# Side-chain requirements of a minibinder against a bacterial ferredoxin

The surface covered by the binder consisted mostly of loops on a bacterial ferredoxin, including its C-terminal tail, bordered by a short helical stretch and parts of the β-sheet. The binder, a protein of 84 residues, met this surface with three strands and two helices.

Target sequence: MTTLTIQPSGTVFEAEAGSSLLAAIIAAGEKLVSKCGGEASCGACHVFVTEGRKGISRMTPAENAKLDTIIGVSSKSRLACQVKLGTEPVTVELLGALSGF

Starting binder sequence: QLNPRDFAVVRERIGGQDFYIFLRRRSGNITMAAVPASEKDAFYRRLGLSPHLPGIEAFSPEDQREARRMIRIARRQARRRLRQ

The two are predicted to dock like this:
Amino acid sequence: MTTLTIQPSGTVFEAEAGSSLLAAIIAAGEKLVSKCGGEASCGACHVFVTEGRKGISRMTPAENAKLDTIIGVSSKSRLACQVKLGTEPVTVELLGALSGF
Amino acid sequence: QLNPRDFAVVRERIGGQDFYIFLRRRSGNITMAAVPASEKDAFYRRLGLSPHLPGIEAFSPEDQREARRMIRIARRQARRRLRQ
Repeated sequence: MTTLTIQPSGTVFEAEAGSSLLAAIIAAGEKLVSKCGGEASCGACHVFVTEGRKGISRMTPAENAKLDTIIGVSSKSRLACQVKLGTEPVTVELLGALSGF
Repeated sequence: QLNPRDFAVVRERIGGQDFYIFLRRRSGNITMAAVPASEKDAFYRRLGLSPHLPGIEAFSPEDQREARRMIRIARRQARRRLRQ
């Protein structure tokens, strides 16, 4: 189990280690959409991981390439459908209509 | 409700094309968008911003360092888009 904190709502959710960050965000009752079914092709699940980046799965070259196609990226950008939670607490920030920009 | 004081823009020539790299200070972070010069006016209108934004020299030294990192990423993004 690990603690997932979701901003800006402030929601705190207990998630299983090894689970998808996208699935955990949805299970916590937040609205986050993946039009591509988790293939990381649309960027709709783009979030910032603001705390706990060392405890989640590493970014693959494929995820990095998909992030190169969207606006509003930062050093904290991940595609939630590509992230697996570990055992460490994680904080994410959900983004608006302009993605991270 | 975008604050123009949080923005900077850098003009870069990438792969023979002019790009405007928009940088925004947001929540202790620097975000960016690489926009072809042909699309820059539409992007300013979408943001509700004047086309007279400063360069990154208006940012703090710490934010300038992060902005330069983000510019390198933006150049890579632009190059990949030109290859498609």

All structures and binding outcomes were computed, not measured. Each design was made from the best one so far, called the parent, and compared with it.

At the start, the binder's third strand formed backbone hydrogen bonds with target Gly72 and Val73. Several binder side chains surrounded the target's terminal Phe101, while the second helix ran past target Asp68, Val73 and Ser74.

## The helices and the adjoining sheet

The first design introduced Arg69Tyr in the second helix, where the arginine had no stable contact with the target. It was predicted to bind better and became the parent. The tyrosine only grazed target Ser75, while binder Arg76 gained packing against target Asp68 and binder Met32 lost its packing on target Val73. These small shifts did not clearly explain the gain.

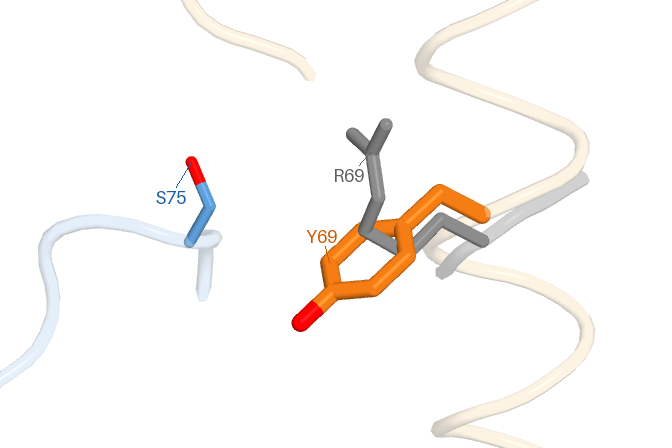
Arg69Tyr beside target Ser75, with the old side chain in gray, the new one in orange and the target in blue. These views use one predicted model apiece and draw its polar contacts as dashes; a bond that most other predictions lack is treated as absent in the text.

Ala33Leu in the third strand was combined with Phe43Lys in the first helix. Both original residues rested against target Ile71 and Phe101. The pair scored below the parent and was dropped. Leu33 kept both contacts, whereas Lys43 held neither. Replacing a ring with a charge beside nonpolar partners was a plausible cause, although this design did not separate the two changes.

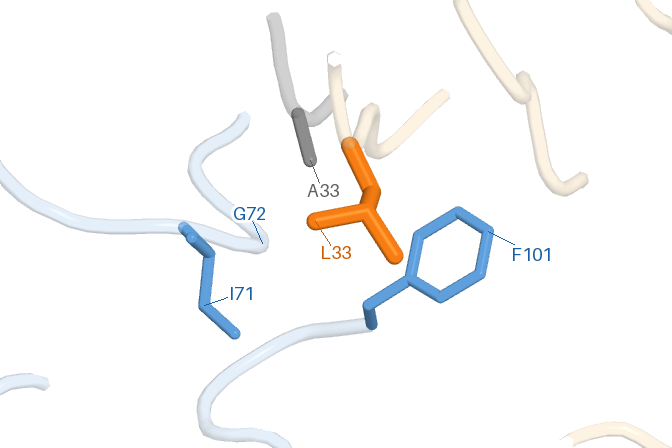
Ala33Leu with target Ile71, Gly72 and Phe101.

The next design joined Phe22Tyr, Met32Phe and Glu66Arg. In the parent, Phe22 of the second strand touched target Phe101, Met32 paired with the backbone of target Gly72 and Val73, and Glu66 of the second helix hydrogen-bonded to target Ser75. The calculation disfavored the combination. Both new aromatic residues preserved the earlier contacts, and Phe32 added packing on target Val73, but Arg66 lost the bond to the serine. That loss may have contributed, as may reduced packing by both binder helices.

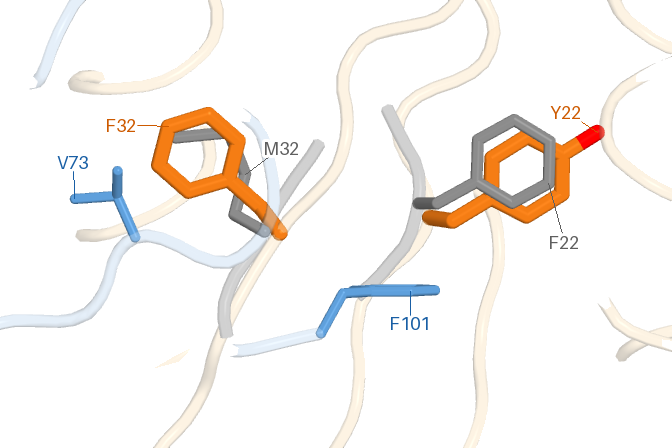
Met32Phe and Phe22Tyr with target Val73 and Phe101.

Gln77Glu altered a second-helix residue that lay against target Asp68 and hydrogen-bonded to the backbone of target Leu67 and Ile70. The predicted effect was negative. Glu77 touched target Asp68 and Thr69 but made neither backbone bond, and binder Arg76 and Arg80 lost packing nearby. Glutamate lacks the donor group of an amide and brings a negative charge toward the aspartate, which probably carried a cost in this parent.

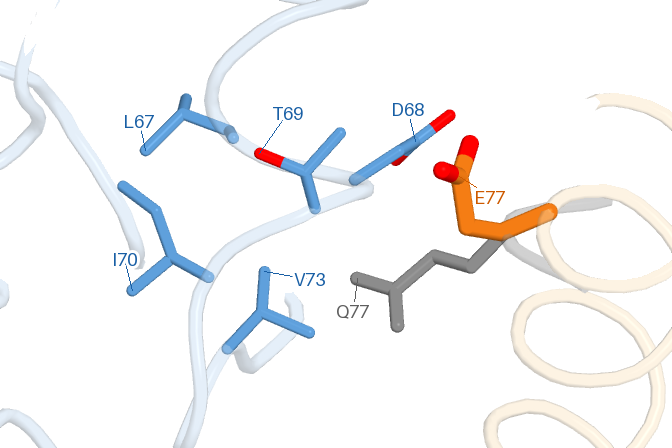
Gln77Glu with target Leu67, Asp68, Thr69, Ile70 and Val73.

Phe43Ile replaced the first-helix ring that contacted target Ile71 and Phe101. It was predicted to be neutral, and the parent was retained. Ile43 only brushed target Ile71, but binder Arg46 settled against that residue, and binder Thr31 and Met32 against target Val73. These gains may have offset the missing ring and the contacts lost by binder Phe22 and Arg76.

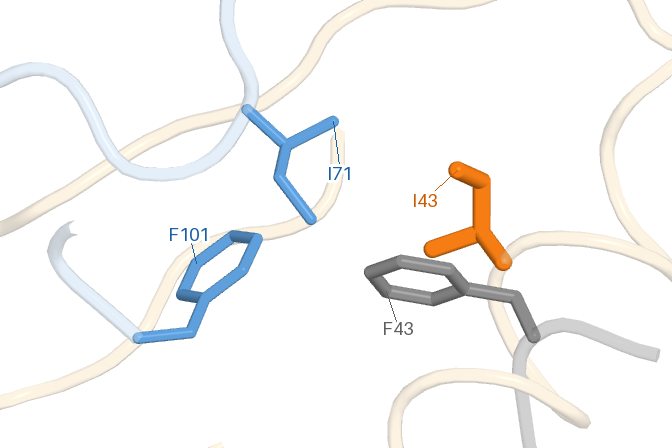
Phe43Ile beside target Ile71 and Phe101.

## The strands facing target Phe48 and the tail

Thr31Gln and Arg46Ile were introduced together. Thr31, in the third strand, lay among target Phe48, Gly72, Gly100 and Phe101, while Arg46, in the first helix, lightly touched target Ile71, Ala97 and Leu98. The design scored above the parent, and both changes were kept. Gln31 retained most of the packing and hydrogen-bonded to the backbone of target Gly72 and Ser99, whereas Ile46 had only marginal contact with target Leu98. The reach of the longer amide offered a reasonable explanation, but neither change was made alone.

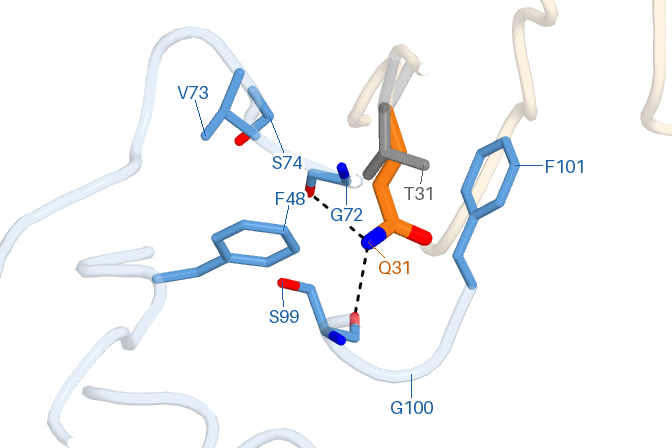
Thr31Gln among target residues including Phe48, Gly72, Ser99 and Phe101.

Asn29Ile changed a third-strand residue that hydrogen-bonded to target Ser74 and leaned on target Lys76. It was favored by the calculation and carried forward. The isoleucine gave up the hydrogen bond, stayed against the lysine and reached target Phe48. An aromatic ring and the aliphatic stem of a lysine apparently formed a patch better served by a nonpolar side chain.

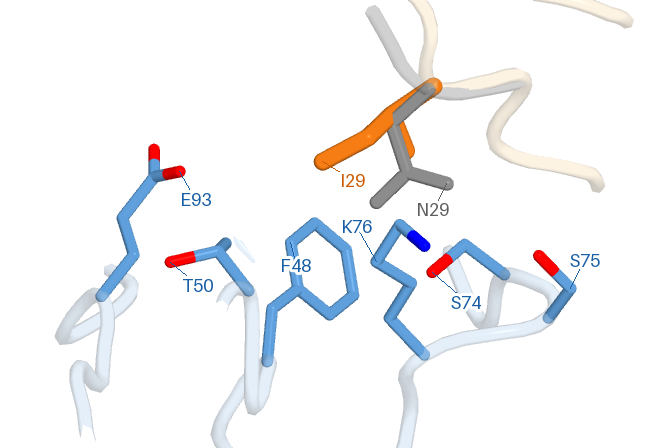
Asn29Ile with nearby target residues, including Phe48, Ser74 and Lys76.

Gln31Met exchanged the glutamine that bonded to the backbone of target Gly72 and Ser99 and touched target Phe48 and Phe101. The design was predicted to bind far worse. Methionine, similar in length, preserved the packing but formed neither hydrogen bond. This suggested that the value of Gln31 lay largely in satisfying polar groups of the target backbone.

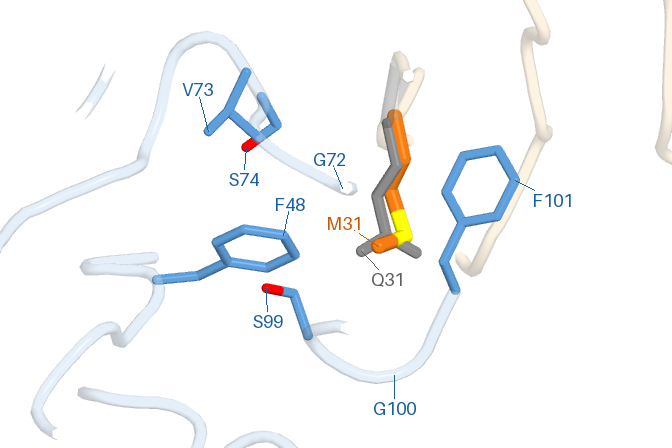
Gln31Met among target residues including Phe48, Gly72, Ser99 and Phe101.

Phe22His changed a second-strand ring that lay against target Phe101. It scored about level with the parent and was not adopted. Histidine made the same contact, so a smaller, more polar ring seemed sufficient here.

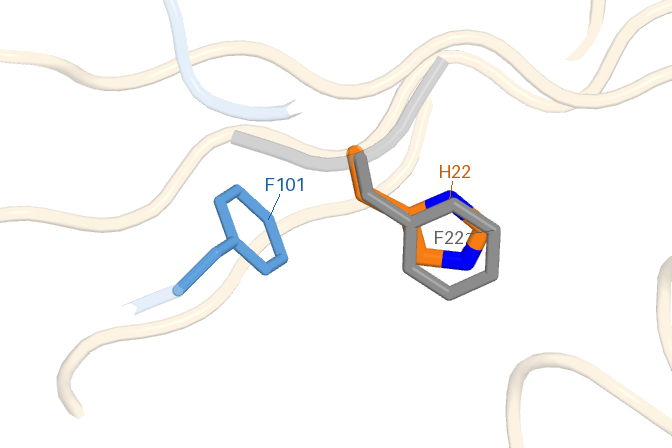
Phe22His beside target Phe101.

## The second helix along target Asp68 and Ser75

One design combined Ala34Leu in the third strand, His52Asp in a loop and Gln77Glu. Neither Ala34 nor His52 had a persistent target contact, while Gln77 now touched target Asp68 and bonded to the backbone of target Leu67 and Asp68. The set was predicted to be beneficial, and all three changes entered the parent.

Leu34 and Asp52 likewise made no lasting contact. Glu77 rested on target Asp68 and Thr69, and binder Arg80 lost its salt bridge to that aspartate. Meanwhile binder Met32, Ala33 and Ile73 gained packing on target Val73, Ile71 and Asp68, respectively. The binder may have settled slightly differently, but no single change could be credited, particularly as Gln77Glu alone had been disfavored in an earlier parent.

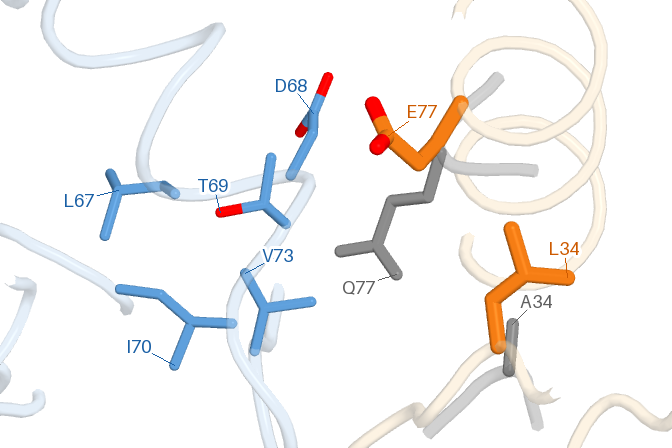
Gln77Glu and Ala34Leu with target Leu67, Asp68, Thr69, Ile70 and Val73.

Glu66Arg, now made alone, replaced the hydrogen-bond partner of target Ser75. Its predicted effect was strongly negative. The complex could not be modelled with confidence, so no new contacts could be assigned. Exchanging an acceptor for a longer, positively charged donor probably removed a useful anchor, in keeping with the earlier combination that contained this change.

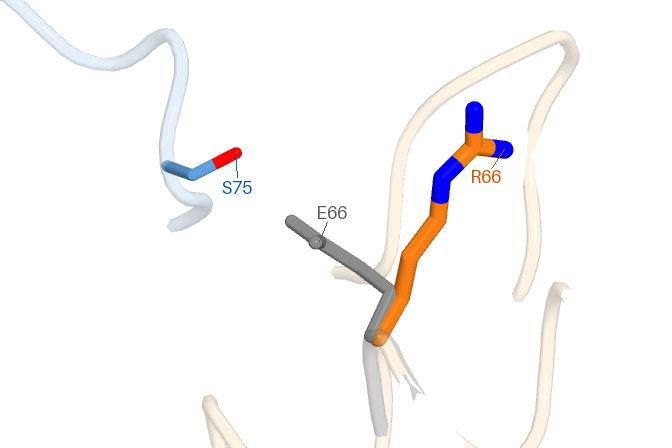
Glu66Arg near target Ser75, with the variant superimposed on the parent's pose.

## Around target Phe101 and the neighbouring loop

Arg24Gln shortened a second-strand residue that lay against target Phe101 and hydrogen-bonded to the backbone of target Gly100. The change was predicted to be deleterious. Glutamine kept the packing but lost the bond, presumably because it lacked the reach of arginine.

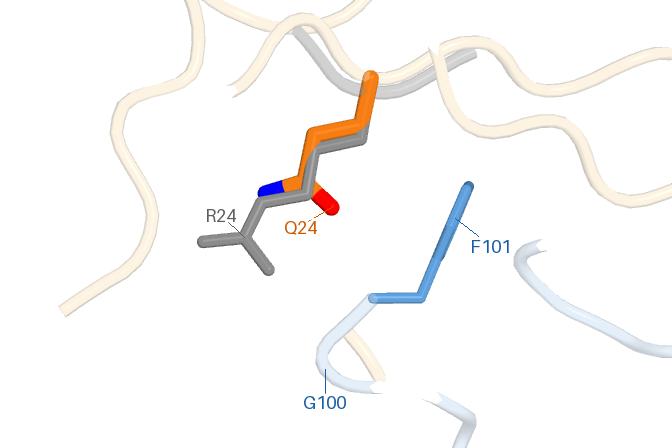
Arg24Gln with target Gly100 and Phe101.

Ala33Lys placed a long, charged side chain where a methyl group had touched target Ile71 and Phe101. Predicted binding was essentially unchanged, and alanine was retained. The lysine stayed against the isoleucine, left the phenylalanine and bonded to the backbone of target Thr69, while binder Glu77 sat close to the like charge of target Asp68. Gains and losses appeared to cancel.

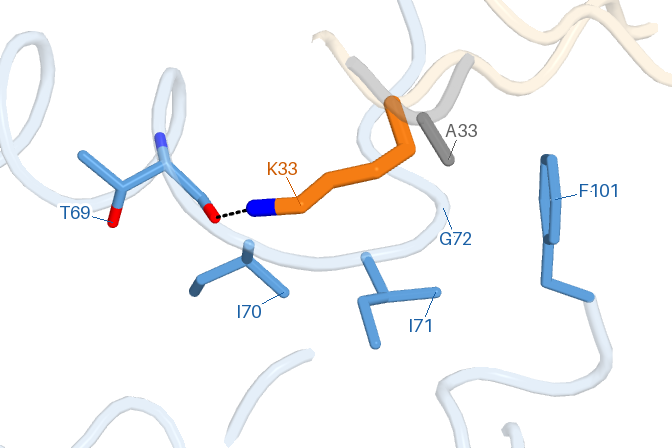
Ala33Lys with target Thr69, Ile70, Ile71, Gly72 and Phe101.

Leu2Phe enlarged a residue in the binder's N-terminal loop that only skimmed target Phe101. The calculation showed no clear preference, so the parent stood. The new ring did pack against the target phenylalanine, but perhaps added little to a group already well surrounded.

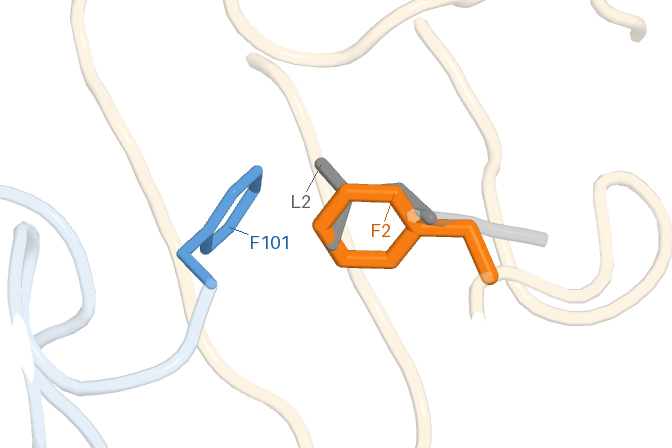
Leu2Phe beside target Phe101.

Arg26Tyr, Glu66Thr and Glu77Leu were made together. In the parent, Arg26 of the second strand formed a salt bridge with target Glu93, Glu66 bonded to target Ser75, and Glu77 touched target Asp68 and Thr69. The design scored far below the parent. No reliable binding arrangement emerged, leaving the new contacts unknown. Removing charged partners from separate parts of the interface was a likely cause, though the share of each change could not be resolved.

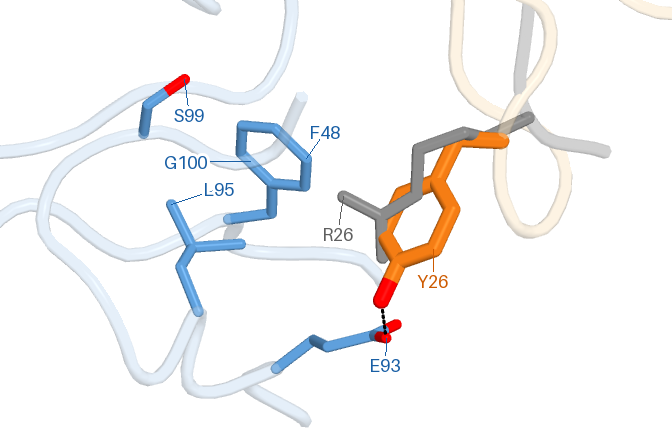
Arg26Tyr with target Phe48, Glu93, Leu95, Ser99 and Gly100.

Met70Ala trimmed a second-helix side chain that rested on target Val73 and Ser74. The design was predicted to bind worse. Alanine made no consistent contact, suggesting that the length of methionine was needed to span the gap between helix and loop.

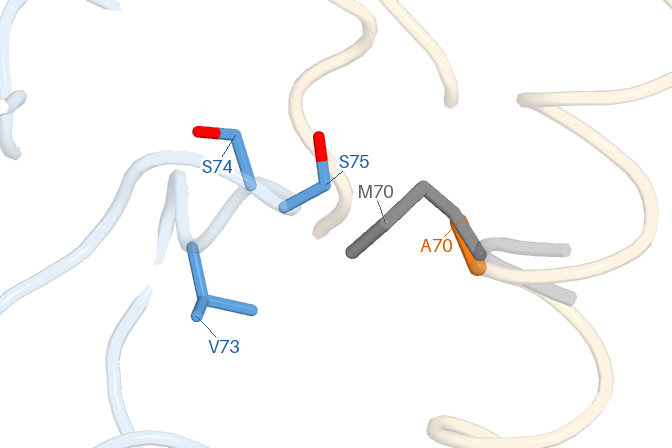
Met70Ala with target Val73, Ser74 and Ser75.

Leu2Val shortened the loop residue at the fringe of target Phe101. It was predicted to be neutral and was not kept. Valine lost even that light contact. Since neither more nor less packing had mattered, this position appeared to contribute little.

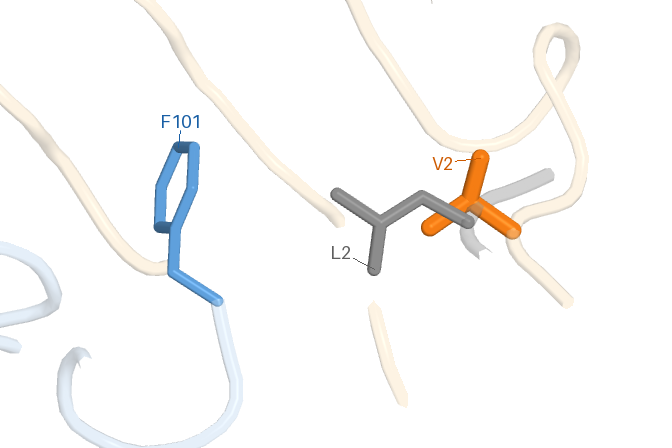
Leu2Val beside target Phe101.

Phe43Lys, this time on its own, replaced the ring lying against target Ile71 and Phe101. The calculation strongly disfavored it. Lysine only just reached target Ile71, and binder Ala33 also lost its packing on that residue. Isoleucine had been tolerated here in an earlier parent despite similarly sparse contact, so the penalty probably arose more from a charge in nonpolar surroundings than from the missing ring.

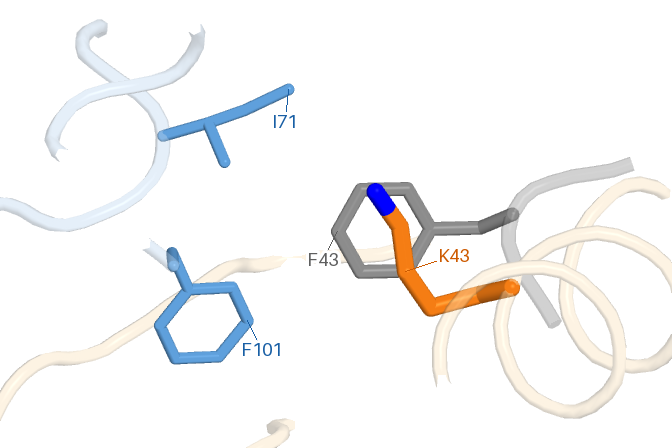
Phe43Lys beside target Ile71 and Phe101.

Another design combined Leu23Tyr, Ile29Val and Leu47Ile. Leu23, in the second strand, grazed target Phe101, Leu47 of the first helix packed against the same ring, and Ile29 lay on target Phe48 and Lys76. The predicted effect was negative, and the parent was retained. All three new residues kept the same partners, so the contacts did not account for the result.

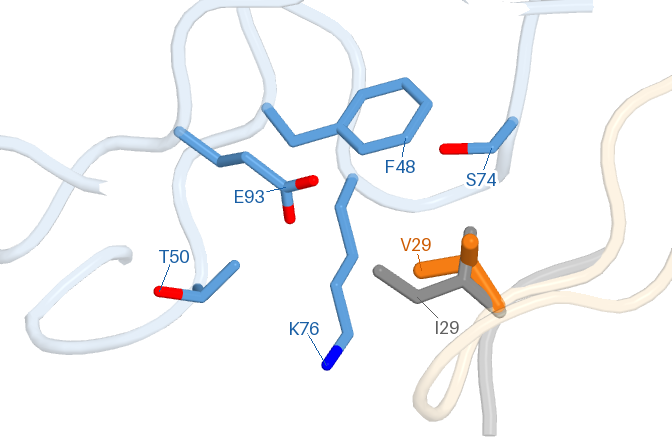
Ile29Val with target Phe48, Thr50, Ser74, Lys76 and Glu93.

## The interface as a whole

The best design carried Asn29Ile, Thr31Gln, Ala34Leu, Arg46Ile, His52Asp, Arg69Tyr and Gln77Glu. It was predicted to bind far better than the starting binder, and its interface was modelled with confidence.

Final binder sequence: QLNPRDFAVVRERIGGQDFYIFLRRRSGIIQMALVPASEKDAFYRILGLSPDLPGIEAFSPEDQREARYMIRIARREARRRLRQ

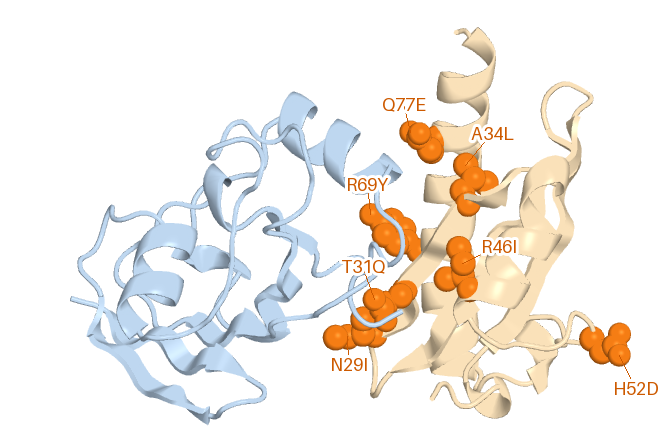
The whole final complex, with the target in pale blue, the binder in pale orange and the side chains that differ from the start as orange spheres.

The predictions favored a largely nonpolar enclosure for target Phe101, built from binder Phe7, Phe22, Ala33, Phe43 and Leu47, next to the backbone pairing of binder Met32 with target Gly72 and Val73. Binder position 43 accepted phenylalanine or isoleucine, while positions 2, 22 and 33 also allowed some variation. Nonpolar reach was preferred at binder Ile29, against target Phe48 and Lys76, and at binder Met70, against target Val73 and Ser74. Tyrosine was preferred to arginine at binder position 69, beside target Ser75.

Around this packing, the calculations favored well-placed polar groups: binder Gln31 for the backbone of target Gly72 and Ser99, binder Arg24 for that of target Gly100, and binder Glu66 for target Ser75. The salt bridges from binder Arg26 to target Glu93 and from binder Arg76 to target Asp68 were never tested in isolation, and the result at binder position 77 depended on context. The predictions argued against shortening binder residues 24 or 70, and most strongly against lysine at 43, arginine at 66, or a side chain at 31 that filled the space without making the hydrogen bonds.